Mutations in a minibinder against a DUF1804 family protein

The target was a DUF1804 family protein from Gammaproteobacteria, possibly a single domain of it. The site was a surface of strands, flanked by helices and loops, with both nonpolar and charged side chains. All structures and binding outcomes here were predicted by computation, and none was measured.

Target sequence: MPNQNVNTKARQIIEKVRSDYGYTFEEMAEMCGVATGSIQRWYSTSKAKSDKILPLEELVENNRLPADKIADNLIEIYWHIKRPYTLSNIDLRDMSGRERLSQSVIEDIEEFLFEKGFALISDQDDEGRYVYIIIRKKWITKRTRPADRRTLKEYYCKKVEDEFEEAEGW

Starting 80-residue binder: MRRWSERFARLFVILAEAYLGEEYEDSVADIRVLSAEARGNVLVVELDLELTDGRRKRYRFVIRIVSDGTVSIDYEELPQ

Structure prediction before any mutation:
């Protein structure tokens, strides 16, 4: 065999790109200039030519922040401006040092914020653009009308078990 | 008619109330929603703020979702 530069951590790289950025195997293939089947083989064997997997490796090596640090930064902003605020998907992605945010990272940020008394609420507008709202939990639970609780339950029910009464017969 | 979902608009009504809650903090006795109307990409919320010293103030929030998903929030106290 010619001496090829082979990356033997390909599976770990692919898992981390998927976990941190939310890219599909098809998207990863486009980034690397290979067929999707190549990404599948790299994942199963954990071996890829180093020059072919380099775009994914660079994503892993990018200066990204973990979810708990992102949450801390969002809270720091909150206390600097002393009011709830919104972020676009681009803003939140830029704060994380990532080109794209996975749902897993967003959920982790939400959990860290929730533990510290803050809520991250998101929805898409009519054009499919995400809007994120940073707000203290006290302004949600303390002033929430029954109709607003039903609305928030649609966003929150996995994460807000102790802060809302879950009355049978809502 | 198909711009702001009713659910989405309610979230921004809560956000407008929280703006006043943060600005006035312990001076808030009550905040009441007088109206919330959505037209296209614009939501207009009018709130009645009652302070613990008995004063009442009215606020109008104008909330816009602009082309890149950025939300613009403007508010002003209305004259009595």
């Amino acid at each position: 065999m010619p001496n090829q530069n082979v990356n033997t951590k390909a599976r770990q790289i692919i898992e981390k790109v998927r976990s941190d950025y939310g890219y599909t195997f098809e998207e990863m293939a486009e980034m690397c200039g290979v067929a999707t089947g190549s990404i599948q083989r790299w994942y199963s064997t954990s071996k890829a030519k180093s020059d072919k997997i380099l775009p994914l490796e660079e994503l892993v090596e990018n200066n990204r922040l973990p979810a708990d640090k992102i949450a801390d930064n969002l809270i720091e902003i909150y206390w600097h401006i002393k009011r709830p605020y919104t972020l676009s998907n681009i803003d939140l992605r830029d704060m994380s040092g990532r080109e794209r945010l996975s749902q897993s990272v967003i959920e982790d940020i939400e959990e860290f914020l929730f533990e510290k008394g803050f809520a991250l609420i998101s929805d898409q507008d009519d054009e499919g653009r995400y809007v994120y709202i940073i707000i203290r939990k006290k302004w949600i639970t303390k002033r929430t009308r029954p109709a607003d609780r039903r609305t928030l339950k649609e966003y929150y029910c996995k994460k807000v078990e102790d802060e809302f009464e879950e009355a049978e017969g809502w | 008619m198909r711009r702001w979902s009713e659910r989405f608009a309610r979230l921004f009504v809560i956000l407008a109330e929280a703006y006043l809650g943060e600005e006035y903090e312990d001076s808030v006795a009550d905040i009441r929603v007088l109206s919330a109307e959505a037209r296209g990409n614009v939501l207009v919320v009018e709130l009645d703020l009652e302070l613990t010293d008995g004063r009442r103030k009215r606020y109008r929030f104008v909330i816009r979702i602009v082309s890149d998903g950025t939300v613009s929030i403007d508010y002003e106290e209305l004259p009595q």

The binder met the site mainly through its first helix. Below, mutated positions always belong to the binder, and residues written like D123 belong to the target unless marked otherwise. Each trial was built on and compared with the best design so far.

Trial 1 changed R to K at position 7, I to L at 14 and G to M at 69. The arginine had formed salt bridges with D123 and E154 and a hydrogen bond with Y155, the isoleucine lay against D148 and L152, and the glycine grazed S88 and R129 to V131. The set was predicted to hurt binding greatly. The binder shifted, the leucine met I135 and the methionine S88 and R129. The lysine only brushed D123, so the lost arginine contacts may have mattered.

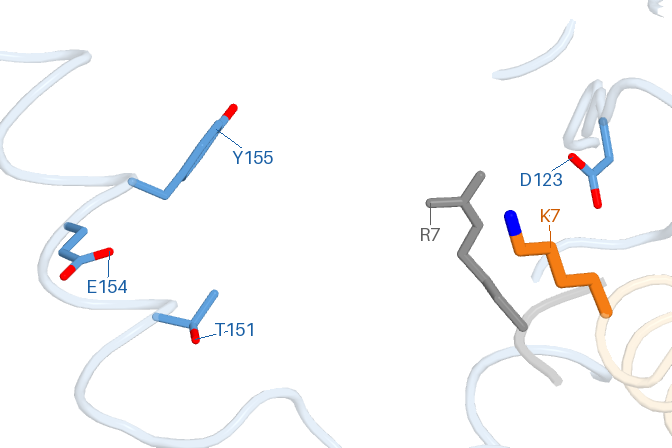
R to K at position 7 near target D123, E154 and Y155, with the old side chain gray, the new one orange and target residues blue. Only one of the repeated predictions is pictured each time, with dashes for its possible hydrogen bonds; some don't hold up in repeat predictions, and the text doesn't count them.

Trial 2 changed W to Y at position 4, R to K at 10 and L to R at 11. The first two had little target contact, while the leucine rested on I121 and Y155. The computed verdict was strongly destabilizing. No reliable pose emerged, leaving the cause unresolved.

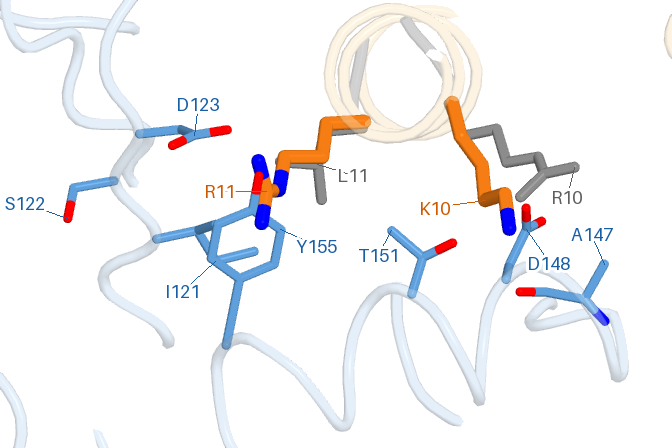
L to R at position 11 and R to K at 10, superimposed near target I121, D123 and Y155.

Trial 3 changed E to Q at position 25, a loop residue paired with K82. The modelled interface bound far worse. The glutamine only skimmed R136 and K138, and the helix lost contacts with E154 and Y155 as the binder moved. The salt bridge probably helped hold the starting pose.

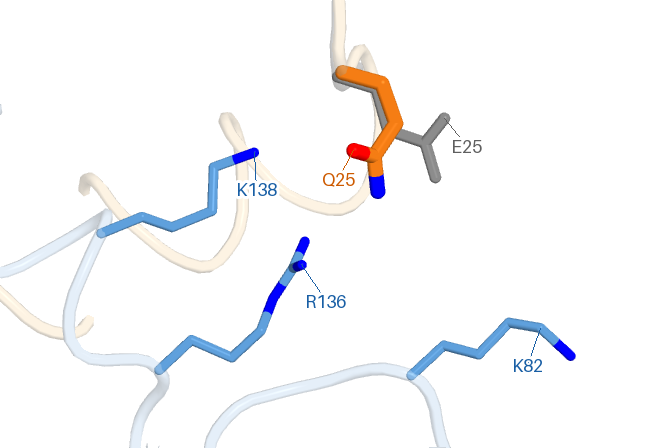
E to Q at position 25 with target K82, R136 and K138.

Trial 4 changed S to T at position 5, L to R at 11 and Y to I at 19. The serine had no steady partner, the leucine touched I121 and Y155, and the tyrosine lay on R83 and P84. Predicted affinity came out far behind. The arginine gained a salt bridge with D123, but the isoleucine kept only P84, and binder R7 lost its pairing with E154. The new charge pair apparently did not offset the losses.

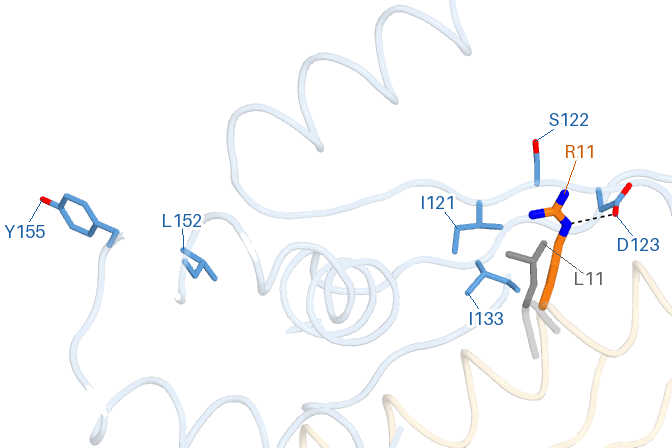
L to R at position 11 with target I121, D123 and Y155.

Trial 5 changed only G to M at position 69, where the glycine sat lightly against S88 and R129 to V131. This was predicted to weaken binding sharply. The methionine pressed on S88, and the helix again lost contacts with E154 and Y155, suggesting that the added bulk displaced the binder.

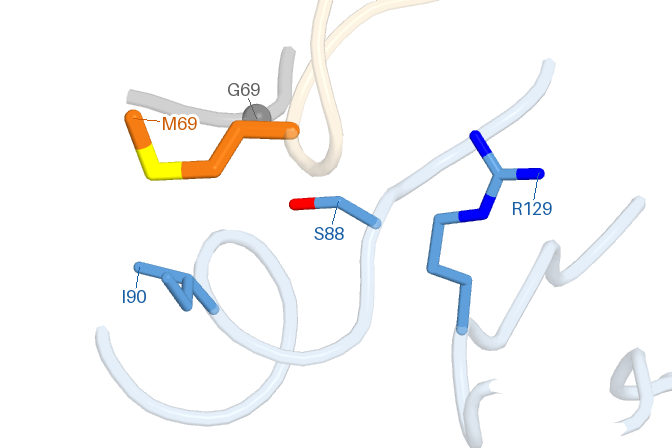
G to M at position 69 with target S88, I90 and R129.

Trial 6 changed R to K at position 7, A to G at 18 and G to M at 69. The arginine had held D123, E154 and Y155, the alanine touched P84, I135 and W139, and the glycine lay near S88. The computed verdict was stabilizing, and all three were carried forward. In a shifted pose, the lysine lay against D123, binder L15 reached Y85, and binder D26 paired with K138. Removing the alanine's methyl group may have allowed this seating, although trial 1, which shared the other two mutations, also differed at position 14.

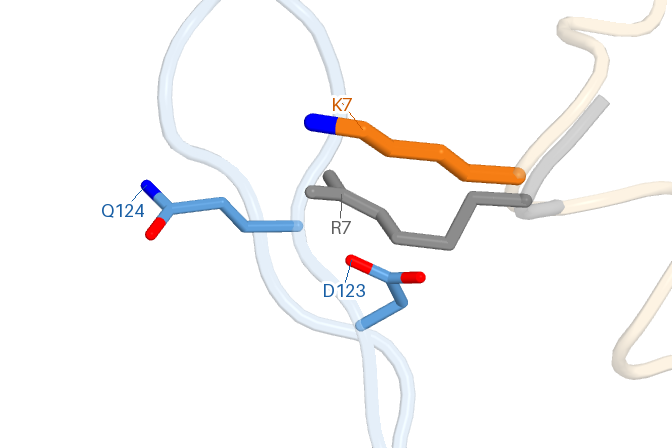
R to K at position 7, superimposed near target D123 and Q124.

Trial 7 changed L to S at position 15, E to H at 17 and I to A at 31. The leucine had covered P84, Y85 and I133, while the others brushed W139 and T141. The interface was predicted to bind much worse, with no dependable pose. A small polar serine would cover that nonpolar patch poorly, though its effect was not isolated.

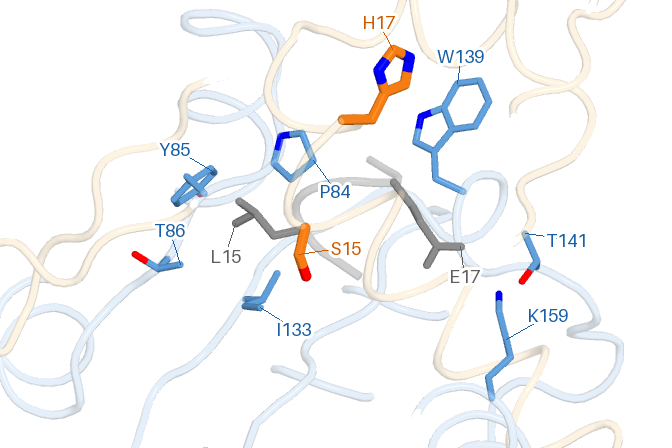
L to S at position 15 and E to H at 17, superimposed near target P84, I133 and W139.

Trial 8 changed F to L at position 8, whose ring lay across Q124, D125 and V131. Predicted affinity came out ahead, and the leucine was kept. It retained D125 and V131, while binder L11 moved from D123 onto V131. The smaller side chain may have let the helix settle onto the strands differently.

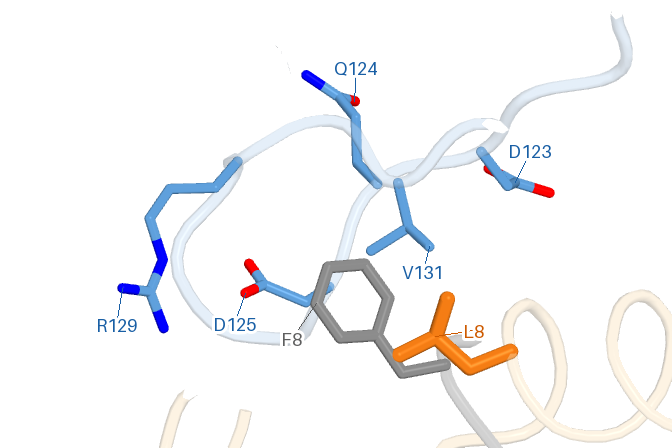
F to L at position 8 with target Q124, D125 and V131.

Trial 9 changed E to D at position 6, A to S at 29 and D to I at 68. The glutamate had touched F164, the alanine grazed K142, and the aspartate paired with R129 while sitting near the like-charged E127. The set was predicted to hurt binding badly. Positions 6 and 29 lost contact, and binder L15 left I133. Isoleucine could not replace the R129 salt bridge, a plausible part of the cost.

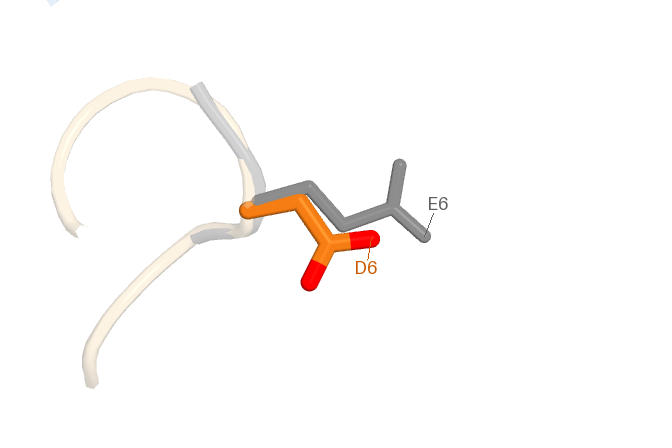
E to D at position 6, superimposed, with no target residue close enough to draw.

Trial 10 changed G to Y at position 21, which had just reached W139. The computed verdict was destabilizing. The tyrosine lay against W139 and K142, but binder V28 lost W139 and binder D26 lost K138. The ring seemed to gain contacts at the neighboring loop's expense.

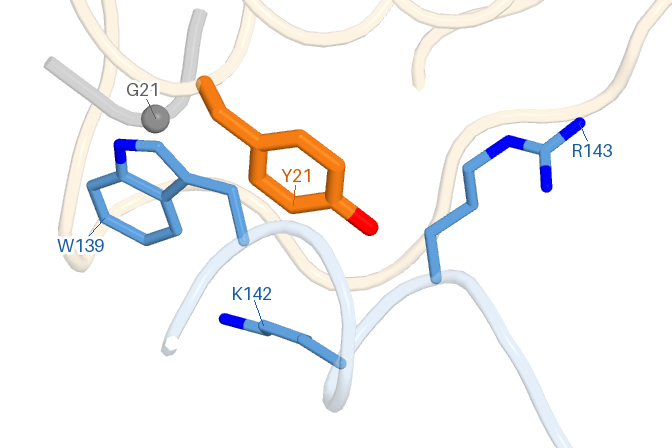
G to Y at position 21 with target W139, K142 and R143.

Trial 11 changed R to V at position 2, E to P at 6 and L to D at 11. The arginine had paired with E127, the glutamate touched F164, and the leucine covered I121, V131 and I133. The modelled interface bound better, and all three were adopted. The valine met D125, the proline had no steady partner, and the aspartate touched I121 close to the like-charged D123. These contacts do not readily explain the gain. It may have come from the accompanying shift, which paired binder K7 with D123 and returned binder F12 to I133.

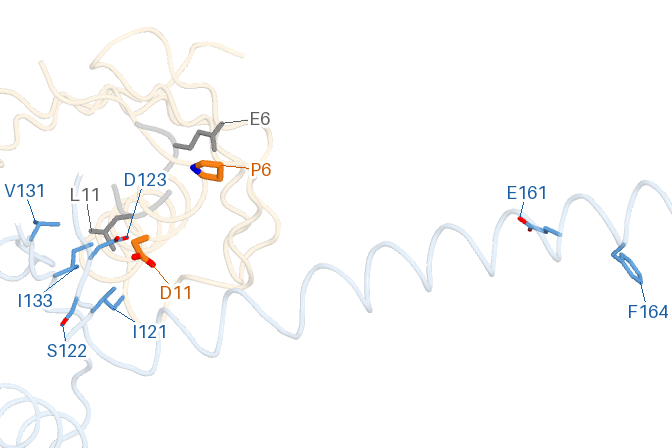
L to D at position 11 and E to P at 6 with target I121, D123 and F164.

Trial 12 changed W to I at position 4, E to Q at 25 and S to A at 27. Only the glutamate had touched the target, faintly, at W139. Predicted affinity fell far behind, and no credible pose was found. Such sparse contacts do not explain the loss.

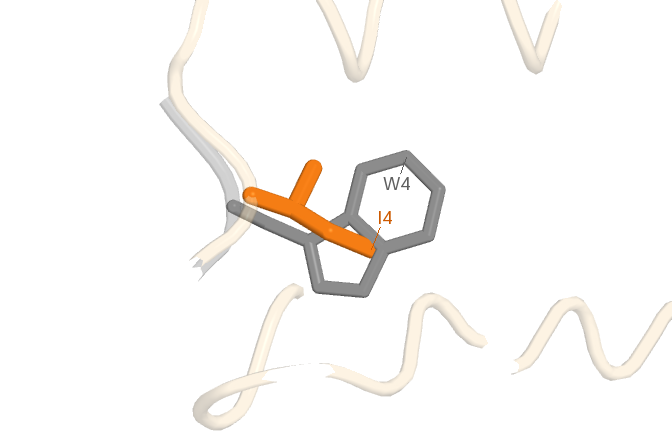
W to I at position 4, superimposed, with no target residue in range.

Trial 13 changed K to R at position 7, D to L at 11 and I to K at 14. The old residues had engaged D123, I121 and I140, respectively. The mutations were predicted to harm binding severely. The arginine kept the salt bridge and the leucine spread across I121 to D123, but the lysine only grazed I135. A charge replacing a nonpolar contact may have contributed.

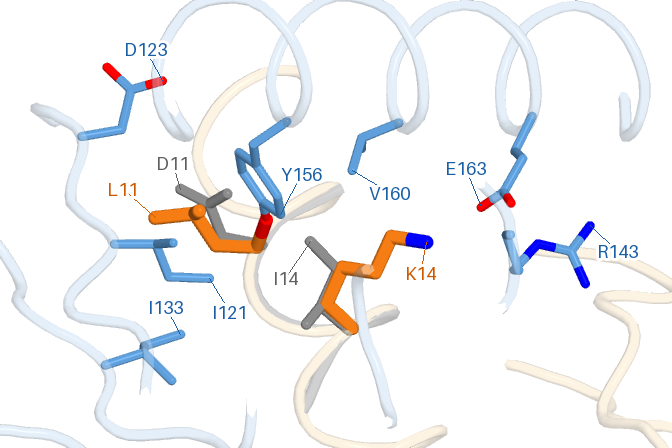
D to L at position 11 and I to K at 14, superimposed near target I121, D123 and I133.

Trial 14 changed I to L at position 14, which had rested on I140. The computed verdict was about neutral, and the isoleucine stayed. The leucine made only light contact with I121, I135 and K153, suggesting that the I140 contact was dispensable.

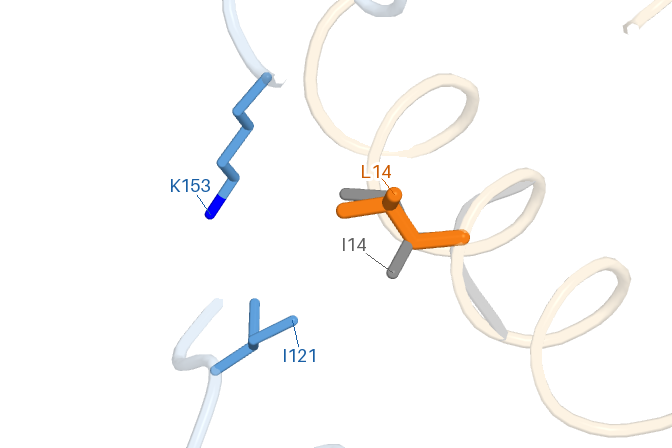
I to L at position 14, superimposed near target I121 and K153.

Trial 15 changed L to F at position 8, E to S at 25 and R to Y at 32. The leucine had touched D123, the glutamate brushed W139, and the arginine had no steady partner. The interface was predicted to bind much the same, and none was kept. The phenylalanine spanned D123 to D125 and V131, but binder F12 lost T86, perhaps cancelling any gain. Position 25 apparently no longer needed its charge.

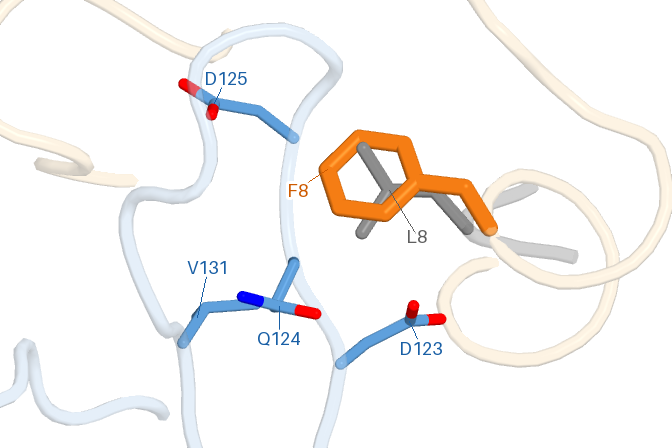
L to F at position 8, superimposed near target D123, D125 and V131.

Trial 16 changed T to K at position 52, a loop residue without steady target contact. Predicted affinity came out about even, and the threonine stayed. The lysine also found no partner, which probably explains the result despite some movement of the binder.

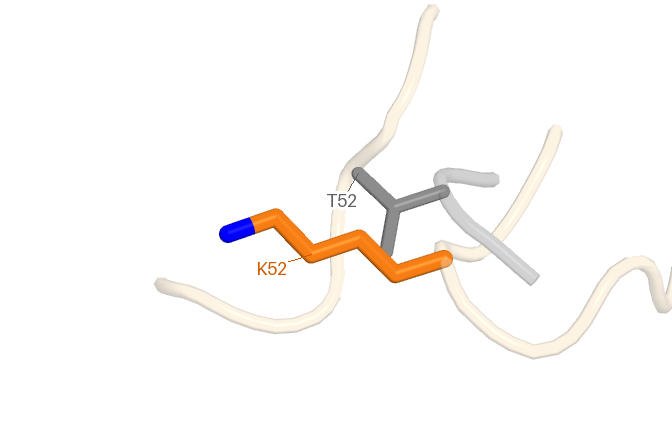
T to K at position 52, with no target residue near enough to show.

Trial 17 changed D to V at position 11, V to L at 28 and E to W at 50. The aspartate had touched I121, the valine lay on W139 and K142 with a backbone hydrogen bond to the latter, and the glutamate had no steady partner. The set was predicted to hurt binding greatly. The new valine took I133, which binder F12 lost, and the leucine kept only W139. Binder R10 replaced binder K7 at D123. Several anchors were disturbed together, a likely source of the loss.

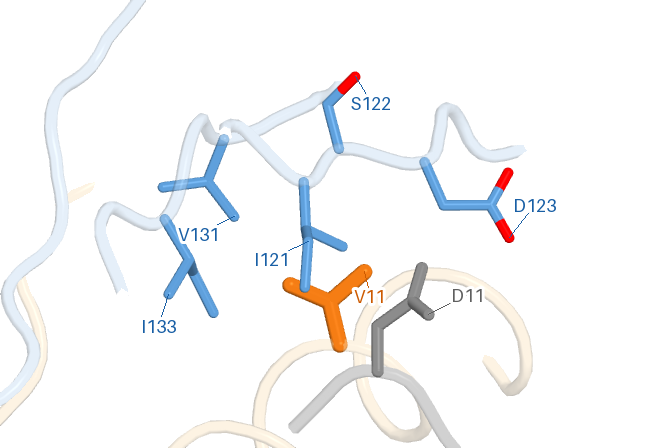
D to V at position 11 with target I121, D123 and I133.

Trial 18 changed L to A at position 8, L to F at 15 and G to K at 21. The leucines had touched D123 and I133, respectively, and the glycine grazed W139. The computed verdict was heavily destabilizing, with no trustworthy pose. Crowding at position 15 or 21 was possible but could not be confirmed.

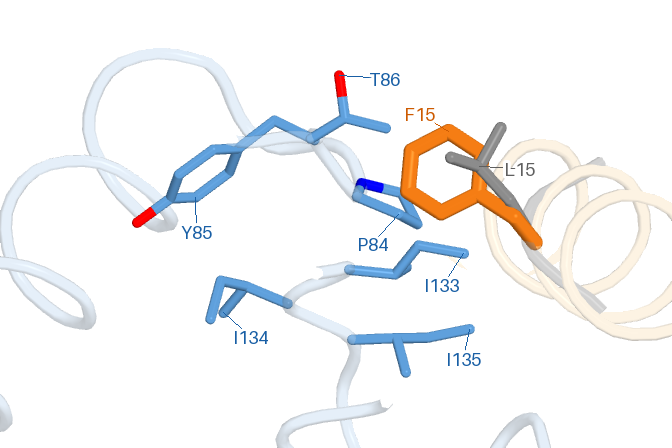
L to F at position 15, superimposed near target P84, T86 and I133.

The overall best design came from trial 11 and included the mutations of trials 6 and 8. It was predicted to bind far better than the start, with a confidently modelled interface.

Final sequence: MVRWSPKLARDFVILAEGYLGEEYEDSVADIRVLSAEARGNVLVVELDLELTDGRRKRYRFVIRIVSDMTVSIDYEELPQ

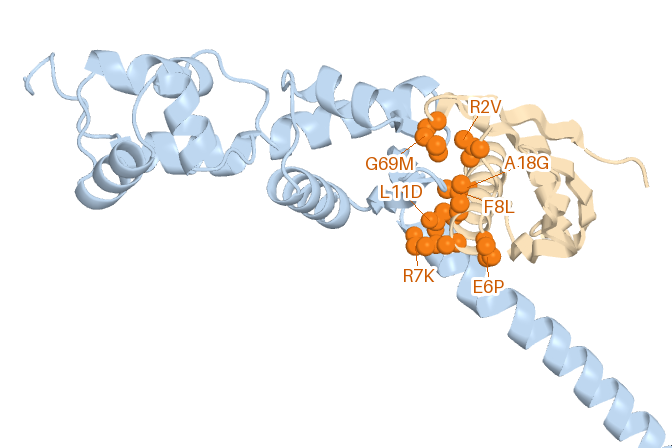
The final complex, with the target pale blue, the binder pale orange and side chains that differ from the start as orange spheres.

The predictions favor a binder that covers target T86, V131 and I133 with nonpolar side chains, here binder F12, L15 and V71, with binder M69 reaching D125 and V131. Charged partners surround this patch: binder K7 pairs with D123, binder D68 with R129, and binder E22 with R136 while hydrogen bonding to Y78 and W139. Binder Y19 covers R83 and P84, and binder V28 holds W139 and K142. Positions 12, 22 and 71 were never varied, so their roles rest on the modelled contacts alone.

Along the helix, the predictions favor leucine at position 8, though phenylalanine was later tolerated, and glycine at 21. Glycine at 18 and aspartate at 11 were favored only within combinations, as was methionine at 69, which was harmful alone. The predictions argue against a bulky ring at 21 and, less directly, against arginine at 11, replacing the leucine at 15 or removing the charge at 68. An added contact was not worth seeking when it displaced the anchors already in place.